# Side-chain swaps in a minibinder against Vibrio TusB

The target is the protein TusB from Vibrio.

Target sequence: MLHIVQTAQALSEVSDAYQEGDQVLLVEDSVYVSHAQHPMFTILKPMDVSVLKEDALARGIFNRVSPSLCVVDFAGFVELTATHPTSLTWN

Starting minibinder: QNVKRINQRVPVKDKKLRREIAEETADQFREALEAFLEEKRKEGYKNLGFTVELEEKPDYITIHVVYVVN

Modelled complex:
Amino acid sequence: MLHIVQTAQALSEVSDAYQEGDQVLLVEDSVYVSHAQHPMFTILKPMDVSVLKEDALARGIFNRVSPSLCVVDFAGFVELTATHPTSLTWN
Amino acid sequence: QNVKRINQRVPVKDKKLRREIAEETADQFREALEAFLEEKRKEGYKNLGFTVELEEKPDYITIHVVYVVN
Repeated sequence: MLHIVQTAQALSEVSDAYQEGDQVLLVEDSVYVSHAQHPMFTILKPMDVSVLKEDALARGIFNRVSPSLCVVDFAGFVELTATHPTSLTWN
Repeated sequence: QNVKRINQRVPVKDKKLRREIAEETADQFREALEAFLEEKRKEGYKNLGFTVELEEKPDYITIHVVYVVN
């Protein structure tokens, strides 16, 4: 399953629902969590997490995205939705 | 019949700038989908298509992306 996460506040529920083989994509305001100093950053560690480049750029934090996370553009976003049979959006 | 959906929001406060960014983002999705579906056509998929539409809300614009690969 692909988890498309729009807010940091949703990450605890995403973590509870996350299963092996799932992927997480941080979009919109949730991209702030991609900074290693963010209070919720450690919640990402057991999950396969990507960050939408365009949302990180729009918020001025792209250069602060942890190198431990994958970065995808809009083409990568399309590919993620194609890879998984289902996706769920969290906010 | 694999219909896929992406909803991307543009919450910029200024209405004119919000519209410009949403239209630019929609064009970037169209370009990404054109390239992606061309690769799928080369792989032998035959039922291919997409739409990218804007929906204006009071505080943001939603970009609705729908595509099919069969």

Every structure and every effect on binding described here was predicted by computation, not measured.

## The binder's first strand and the target's loops

It seemed that R9Y/L33A, when placed in the starting design, was highly unfavorable to predicted binding. Binder R9, in the first strand, had formed a salt bridge with target E28 and hydrogen bonds with target Q6 and E28. Binder L33, in the first helix, had rested against target V78.

With both replaced, the model could not place the binder reliably, so there were no new contacts to examine. Tyrosine lacks arginine's positive charge and alanine lacks most of leucine's nonpolar bulk, so either loss could have been responsible. The starting design remained the best design so far.

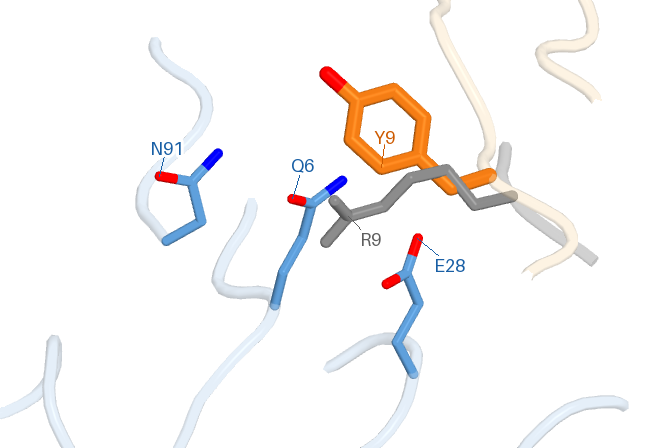
R9Y near target Q6, E28 and N91, with the old side chain in gray, the new one in orange and the target's residues in blue. Throughout, dashed lines are the polar contacts of just the one model drawn; the text counts only contacts that most of the models share.

The predicted verdict on Q8N was essentially unchanged binding. Binder Q8, also in the first strand, had made a hydrogen bond to target D55, and N8 made one too. Asparagine carries the same amide on a side chain one carbon shorter, and apparently either length could reach the aspartate. The swap was not kept.

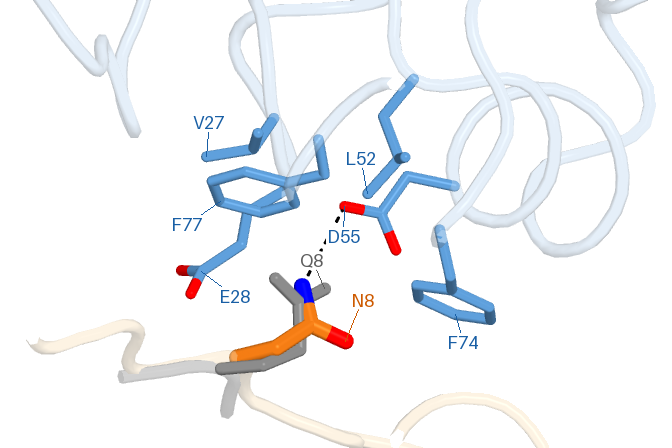
Q8N among target E28, L52, D55, F74 and F77.

In the K4I variant, predicted recognition of the target was far poorer than in the best design so far. Binder K4, near the start of the first strand, had lain against target T81 and formed hydrogen bonds to the backbone of T81, H84 and P85, where a target helix gives way to a loop. I4 only grazed T81.

The end of a helix typically exposes carbonyl oxygens, which suit the positively charged amino group of lysine. Isoleucine has no side-chain donor to offer them, which probably explained the decline. K4 stayed.

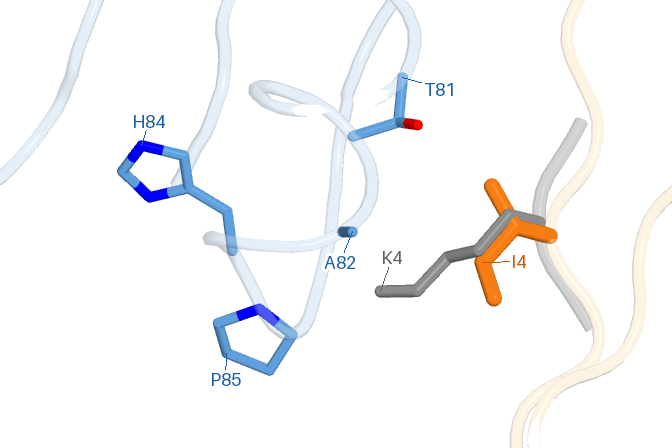
K4I beside target T81, A82, H84 and P85.

Per the model, K4E/L33F probably lowered affinity for the target by a wide margin. No trustworthy complex emerged to compare with the old contacts of binder K4 and L33. Glutamate would bring a negative charge to the backbone oxygens that lysine had engaged, and phenylalanine might crowd target V78. The round could not separate these possibilities, and both swaps were dropped.

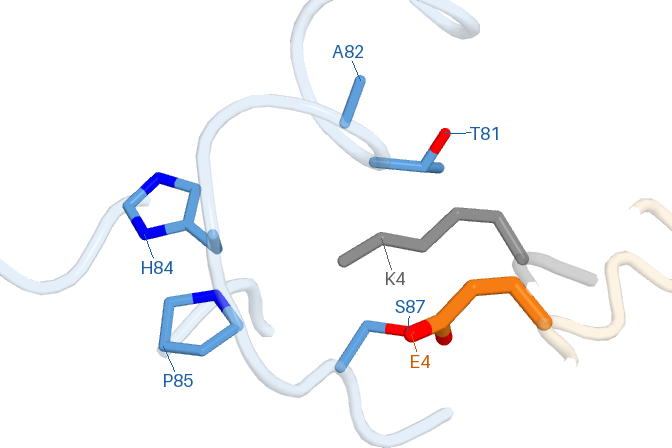
K4E with target T81, A82, H84, P85 and S87.

The next change to the binder was K4Q, and the predicted outcome for binding was a decline. Like isoleucine, Q4 made only faint contact with target T81 and lost the hydrogen bonds to the target's backbone. The drop was smaller than with isoleucine, but a neutral polar group was still no substitute. The site seemed to favor lysine's combination of reach and positive charge, and K4 was retained.

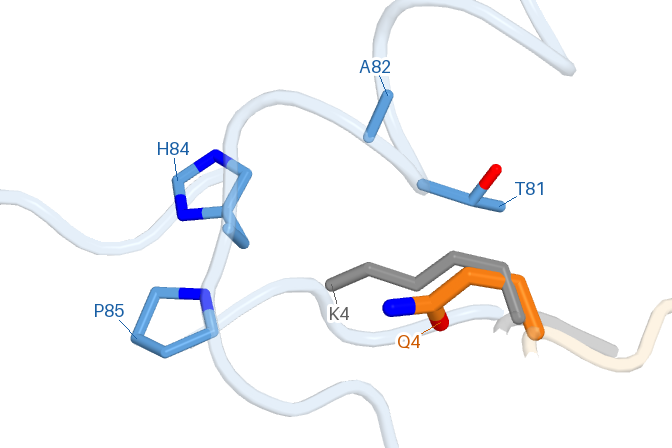
K4Q next to target T81, A82, H84 and P85.

## The binder's first helix around target E79

It seemed that N7T/E39R, when placed in the best design so far, was favorable to predicted binding. In the first strand, binder N7 had only brushed target Q6, and T7 was similarly marginal, brushing Q6 and E28. In the first helix, binder E39 had made no lasting contact, whereas R39 formed a salt bridge with target E79. Meanwhile, binder Q8 traded its hydrogen bond to target D55 for contact with target F77.

Replacing a negative charge with a positive one near a target glutamate was the most obvious explanation, although neither swap was tested alone. Both were carried forward.

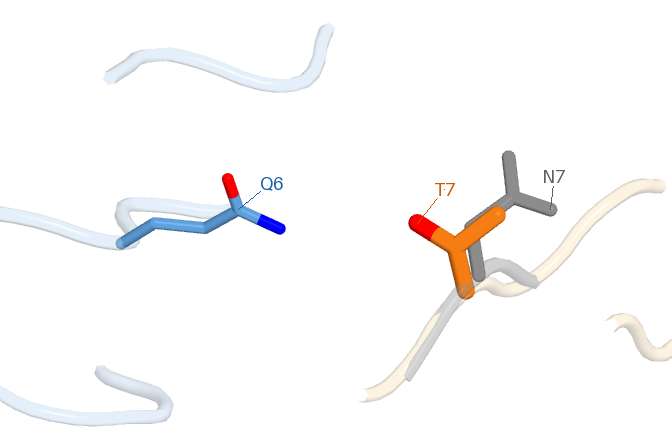
N7T beside target Q6.

The predicted verdict on I6L/T25V/F36W was greatly reduced binding. Binder I6, in the first strand, had nestled against target F77, V78 and T81, and L6 no longer reached V78. In the helix, binder V25 touched target F74 just as T25 had. Binder F36 had covered target V78, E79 and A82; W36 still covered V78 and A82 but met E79 through a hydrogen bond. Binder Q8 moved back from target F77 to D55.

Leucine's different branching may have fitted less well, or tryptophan may have been too bulky, but these modest contact changes did not clearly explain so large a fall. None of the swaps was kept.

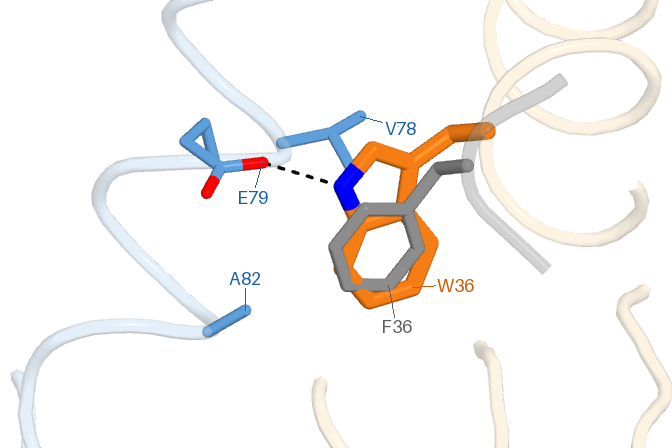
F36W over target V78, E79 and A82.

In the F36H variant, predicted recognition of the target was about equal to that of the best design so far. Compared with phenylalanine, binder H36 kept the contact with target V78, lost the one with A82 and formed a hydrogen bond to E79. The polar gain may have offset the loss of nonpolar contact, suggesting that this position did not strictly need a hydrophobic ring. F36 stayed in place for the next round.

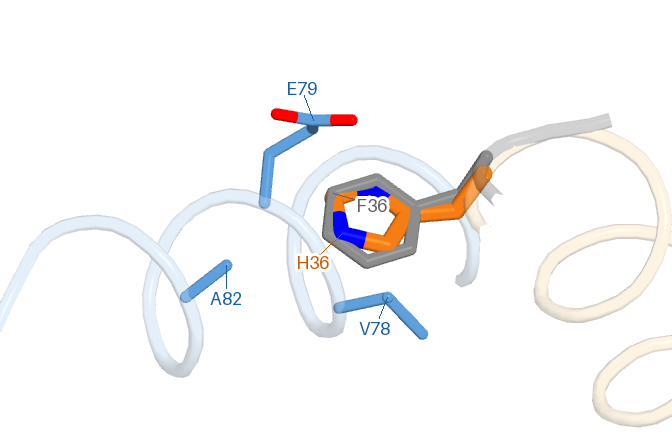
F36H facing target V78, E79 and A82.

## The strand near target D55 and E28

Per the model, Q8Y probably boosted affinity for the target. In the best design so far, binder Q8 had leaned on target F77. Y8 instead lay against target L52, D55 and F74 and formed a hydrogen bond to D55, while neighboring binder R9 lost its backbone hydrogen bond to target E28.

Tyrosine appeared to suit this mixed surface because its ring can cover nonpolar groups while its hydroxyl engages a carboxylate. The smaller amides, glutamine and asparagine, had also been able to bond to D55, so the broader coverage was the likelier source of the gain. Q8Y was carried forward.

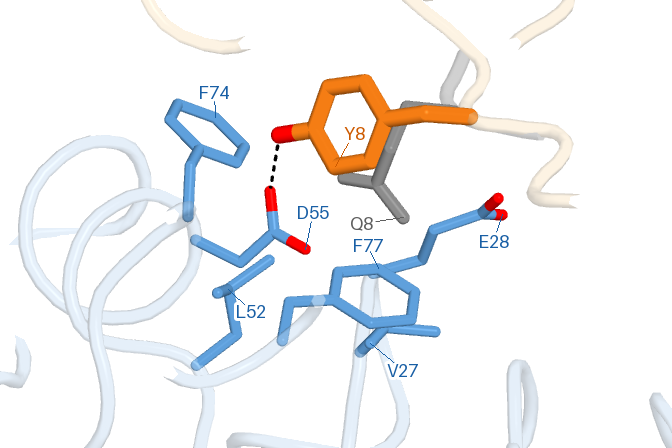
Q8Y surrounded by target E28, L52, D55, F74 and F77.

The binder then received R9E, and the predicted outcome for binding was a steep decline. Binder R9 had held a salt bridge with target E28 and a hydrogen bond to target Q6. E9 lost the salt bridge and instead made a backbone hydrogen bond to Q6 and a hydrogen bond to target N91. Binder I6 lost target V78, binder Y8 shifted from target F74 to E28, and binder A32 picked up F74.

The swap removed the positive partner of E28 and put a like charge in its place, a plausible reason why the new hydrogen bonds did not compensate. R9 was retained.

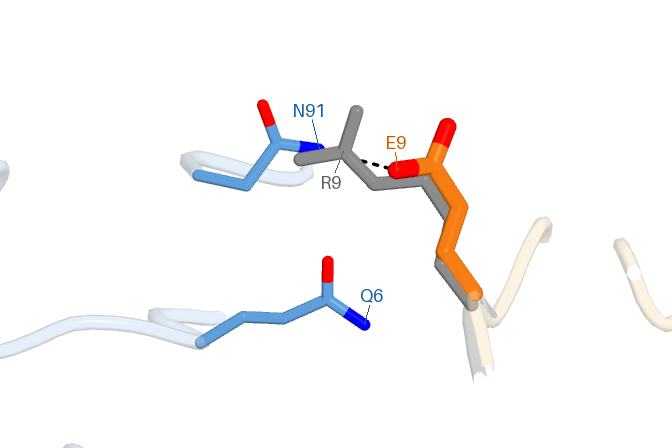
R9E near target Q6 and N91, with the old binder laid onto the new pose.

## The helix face against target F74

It seemed that F29L, when placed in the best design so far, was of little consequence for predicted binding. Binder F29 had spanned target F74, F77 and V78, whereas L29 touched only F74, and binder Q28 also lost its contact with F74. The contacts did not explain why this cost so little, though leucine did preserve the nonpolar character of the position. The swap was not adopted.

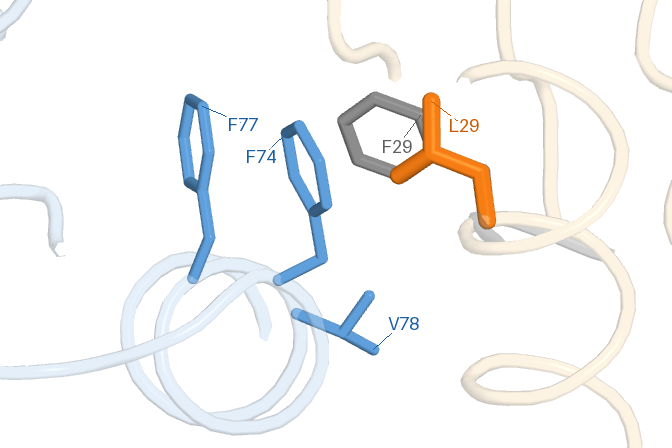
F29L against target F74, F77 and V78.

The predicted verdict on Q28L was more or less unchanged binding. Binder Q28 and L28 both rested on target F74. The carbon portion of glutamine can already lie against an aromatic ring, so a fully nonpolar side chain may have had little to add. Q28 stayed.

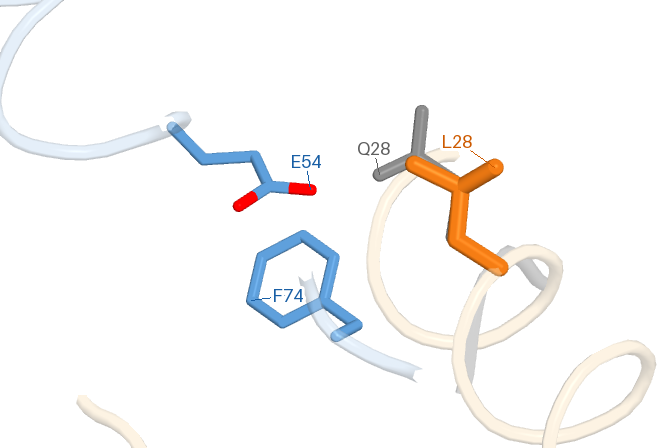
Q28L near target E54 and F74.

## The target's nonpolar helix and its acidic neighbors

In the P11F/A32V/F36R variant, predicted recognition of the target was improved over the best design so far. Binder P11, in a loop, had made no persistent contact, and F11 only skimmed target E28. In the helix, binder A32 had touched target A75, while the larger V32 reached F74, A75 and V78. Binder R36 gave up phenylalanine's contact with target V78 and A82 and joined R39 in pairing with E79.

The strand adjusted too. Binder T7 gained a backbone hydrogen bond to target Q6, binder R9 settled against that same glutamine, and binder Y8 exchanged target L52 for E28. Valine may have filled spare room over the nonpolar patch while arginine complemented its acidic edge, but no swap could be credited individually. All three were carried forward.

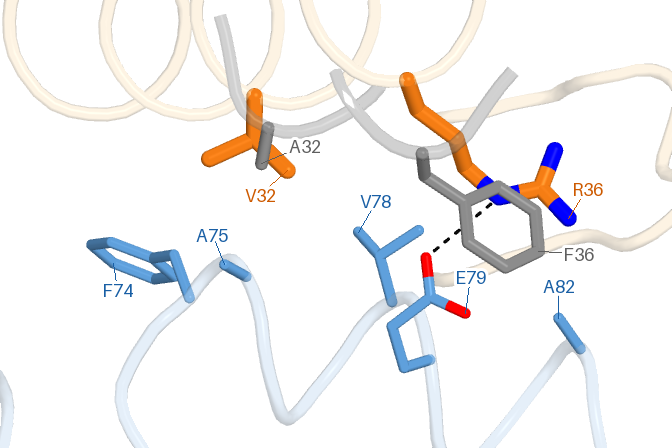
F36R and A32V along target F74, A75, V78, E79 and A82.

Per the model, R36P probably lowered affinity for the target sharply. The salt bridge from binder R36 to target E79 disappeared, and P36 made no lasting contact. Proline also lacks the backbone NH that a helix needs for its hydrogen bonding. Because uncharged phenylalanine and histidine had both been tolerated here, strain in the helix and the absence of any contact probably mattered alongside the lost charge. R36 was kept.

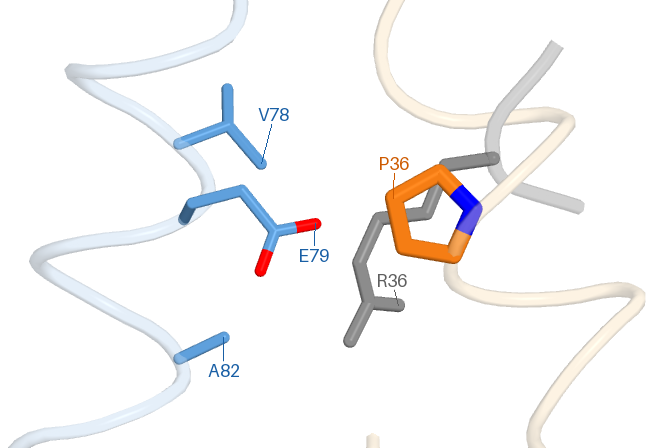
R36P opposite target V78, E79 and A82.

Another change to the binder was F29V/R36I/R39Y, and the predicted outcome for binding was a large decline. Binder V29 kept target F74 and V78 but exchanged F77 for A75. Binder I36 lay against target E79 and A82, and binder Y39 found no stable partner, so no salt bridge to E79 remained.

The whole binder also shifted. Its I6, Y8 and V32 gained contacts with target F74, E54 and E79, respectively. However, binder K4 lost its hydrogen bond to target P85, binder T7 lost its bond to target Q6, and Y8 left target E28. Both the missing charges and the smaller residue at position 29 could have contributed. The swaps were discarded.

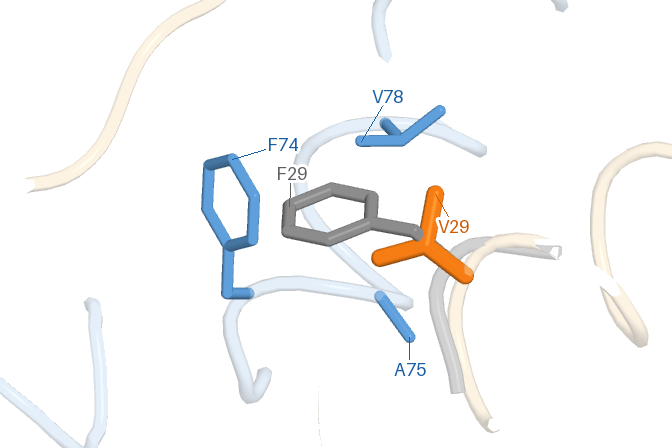
F29V by target F74, A75 and V78, with the old binder laid onto the new pose.

It seemed that R9Q/F11M, when placed in the best design so far, was strongly unfavorable to predicted binding. Binder R9 had engaged both target Q6 and E28. Q9 lost E28 altogether, making a backbone hydrogen bond to Q6 and a hydrogen bond to target N91. Binder M11 lay against N91, where F11 had skimmed E28.

The rest of the strand rearranged. Binder T7 switched its backbone hydrogen bond from target Q6 to T89, binder Y8 gained target V27, and binder I6 lost target V78. Binder K4 gained target A82 but lost its hydrogen bond to T81. The resemblance to R9E suggested that losing the salt bridge was costly even without a repelling charge, although F11M may have contributed. Neither swap was kept.

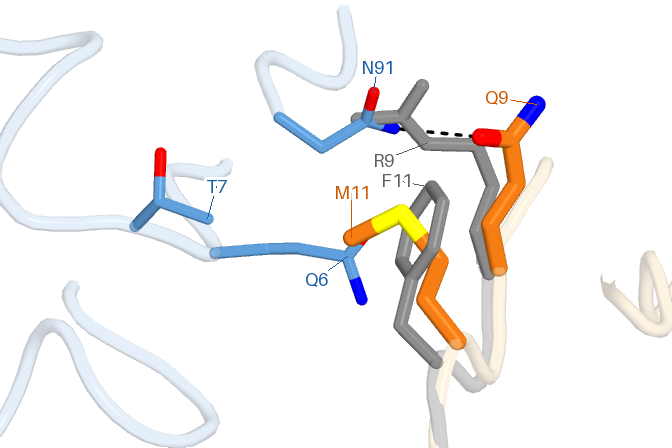
R9Q/F11M near target Q6, T7 and N91, with the old binder laid onto the new pose.

## What TusB wants from a binder

The best design overall carried N7T/Q8Y/P11F/A32V/F36R/E39R. It was predicted to bind far better than the starting design, with a confidently modelled interface.

Final minibinder: QNVKRITYRVFVKDKKLRREIAEETADQFREVLEARLERKRKEGYKNLGFTVELEEKPDYITIHVVYVVN

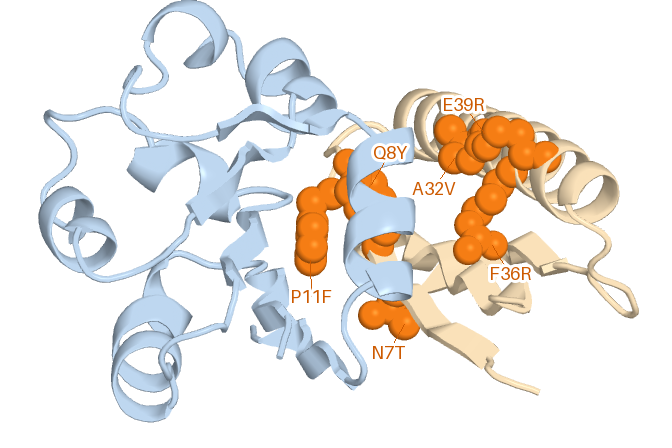
The whole final complex, with the target in pale blue, the binder in pale orange and the side chains that differ from the start as orange spheres.

Along the binder's first strand, the predictions favored lysine at position 4 for the target backbone at T81, H84 and P85, and arginine at position 9 for target E28 and Q6. Every variant that replaced either one fared worse. Between them, position 8 did best with tyrosine, which covered target F74 while bonding to D55.

The target's nonpolar patch at F74, A75, F77 and V78 was covered by binder I6, F29, V32 and L33, with T25 and Q28 also touching F74. Leucine was tolerated at positions 28 and 29 but brought no predicted gain. Binder Y67, in the third strand, added contact and hydrogen bonds around target V78, T81 and A82, though it was never varied. Facing target E79, the favored design had arginines at positions 36 and 39, each introduced together with other swaps.

The predictions argued against neutral or acidic replacements at binder positions 4 and 9, and against proline at position 36 in the helix. They also gave reason for caution about changing I6 or L33, or removing both helix arginines, although those changes were only tested in combinations. Overall, they favored a close nonpolar fit over the target's helix, bordered by long, positively charged side chains that reach its glutamates and exposed backbone.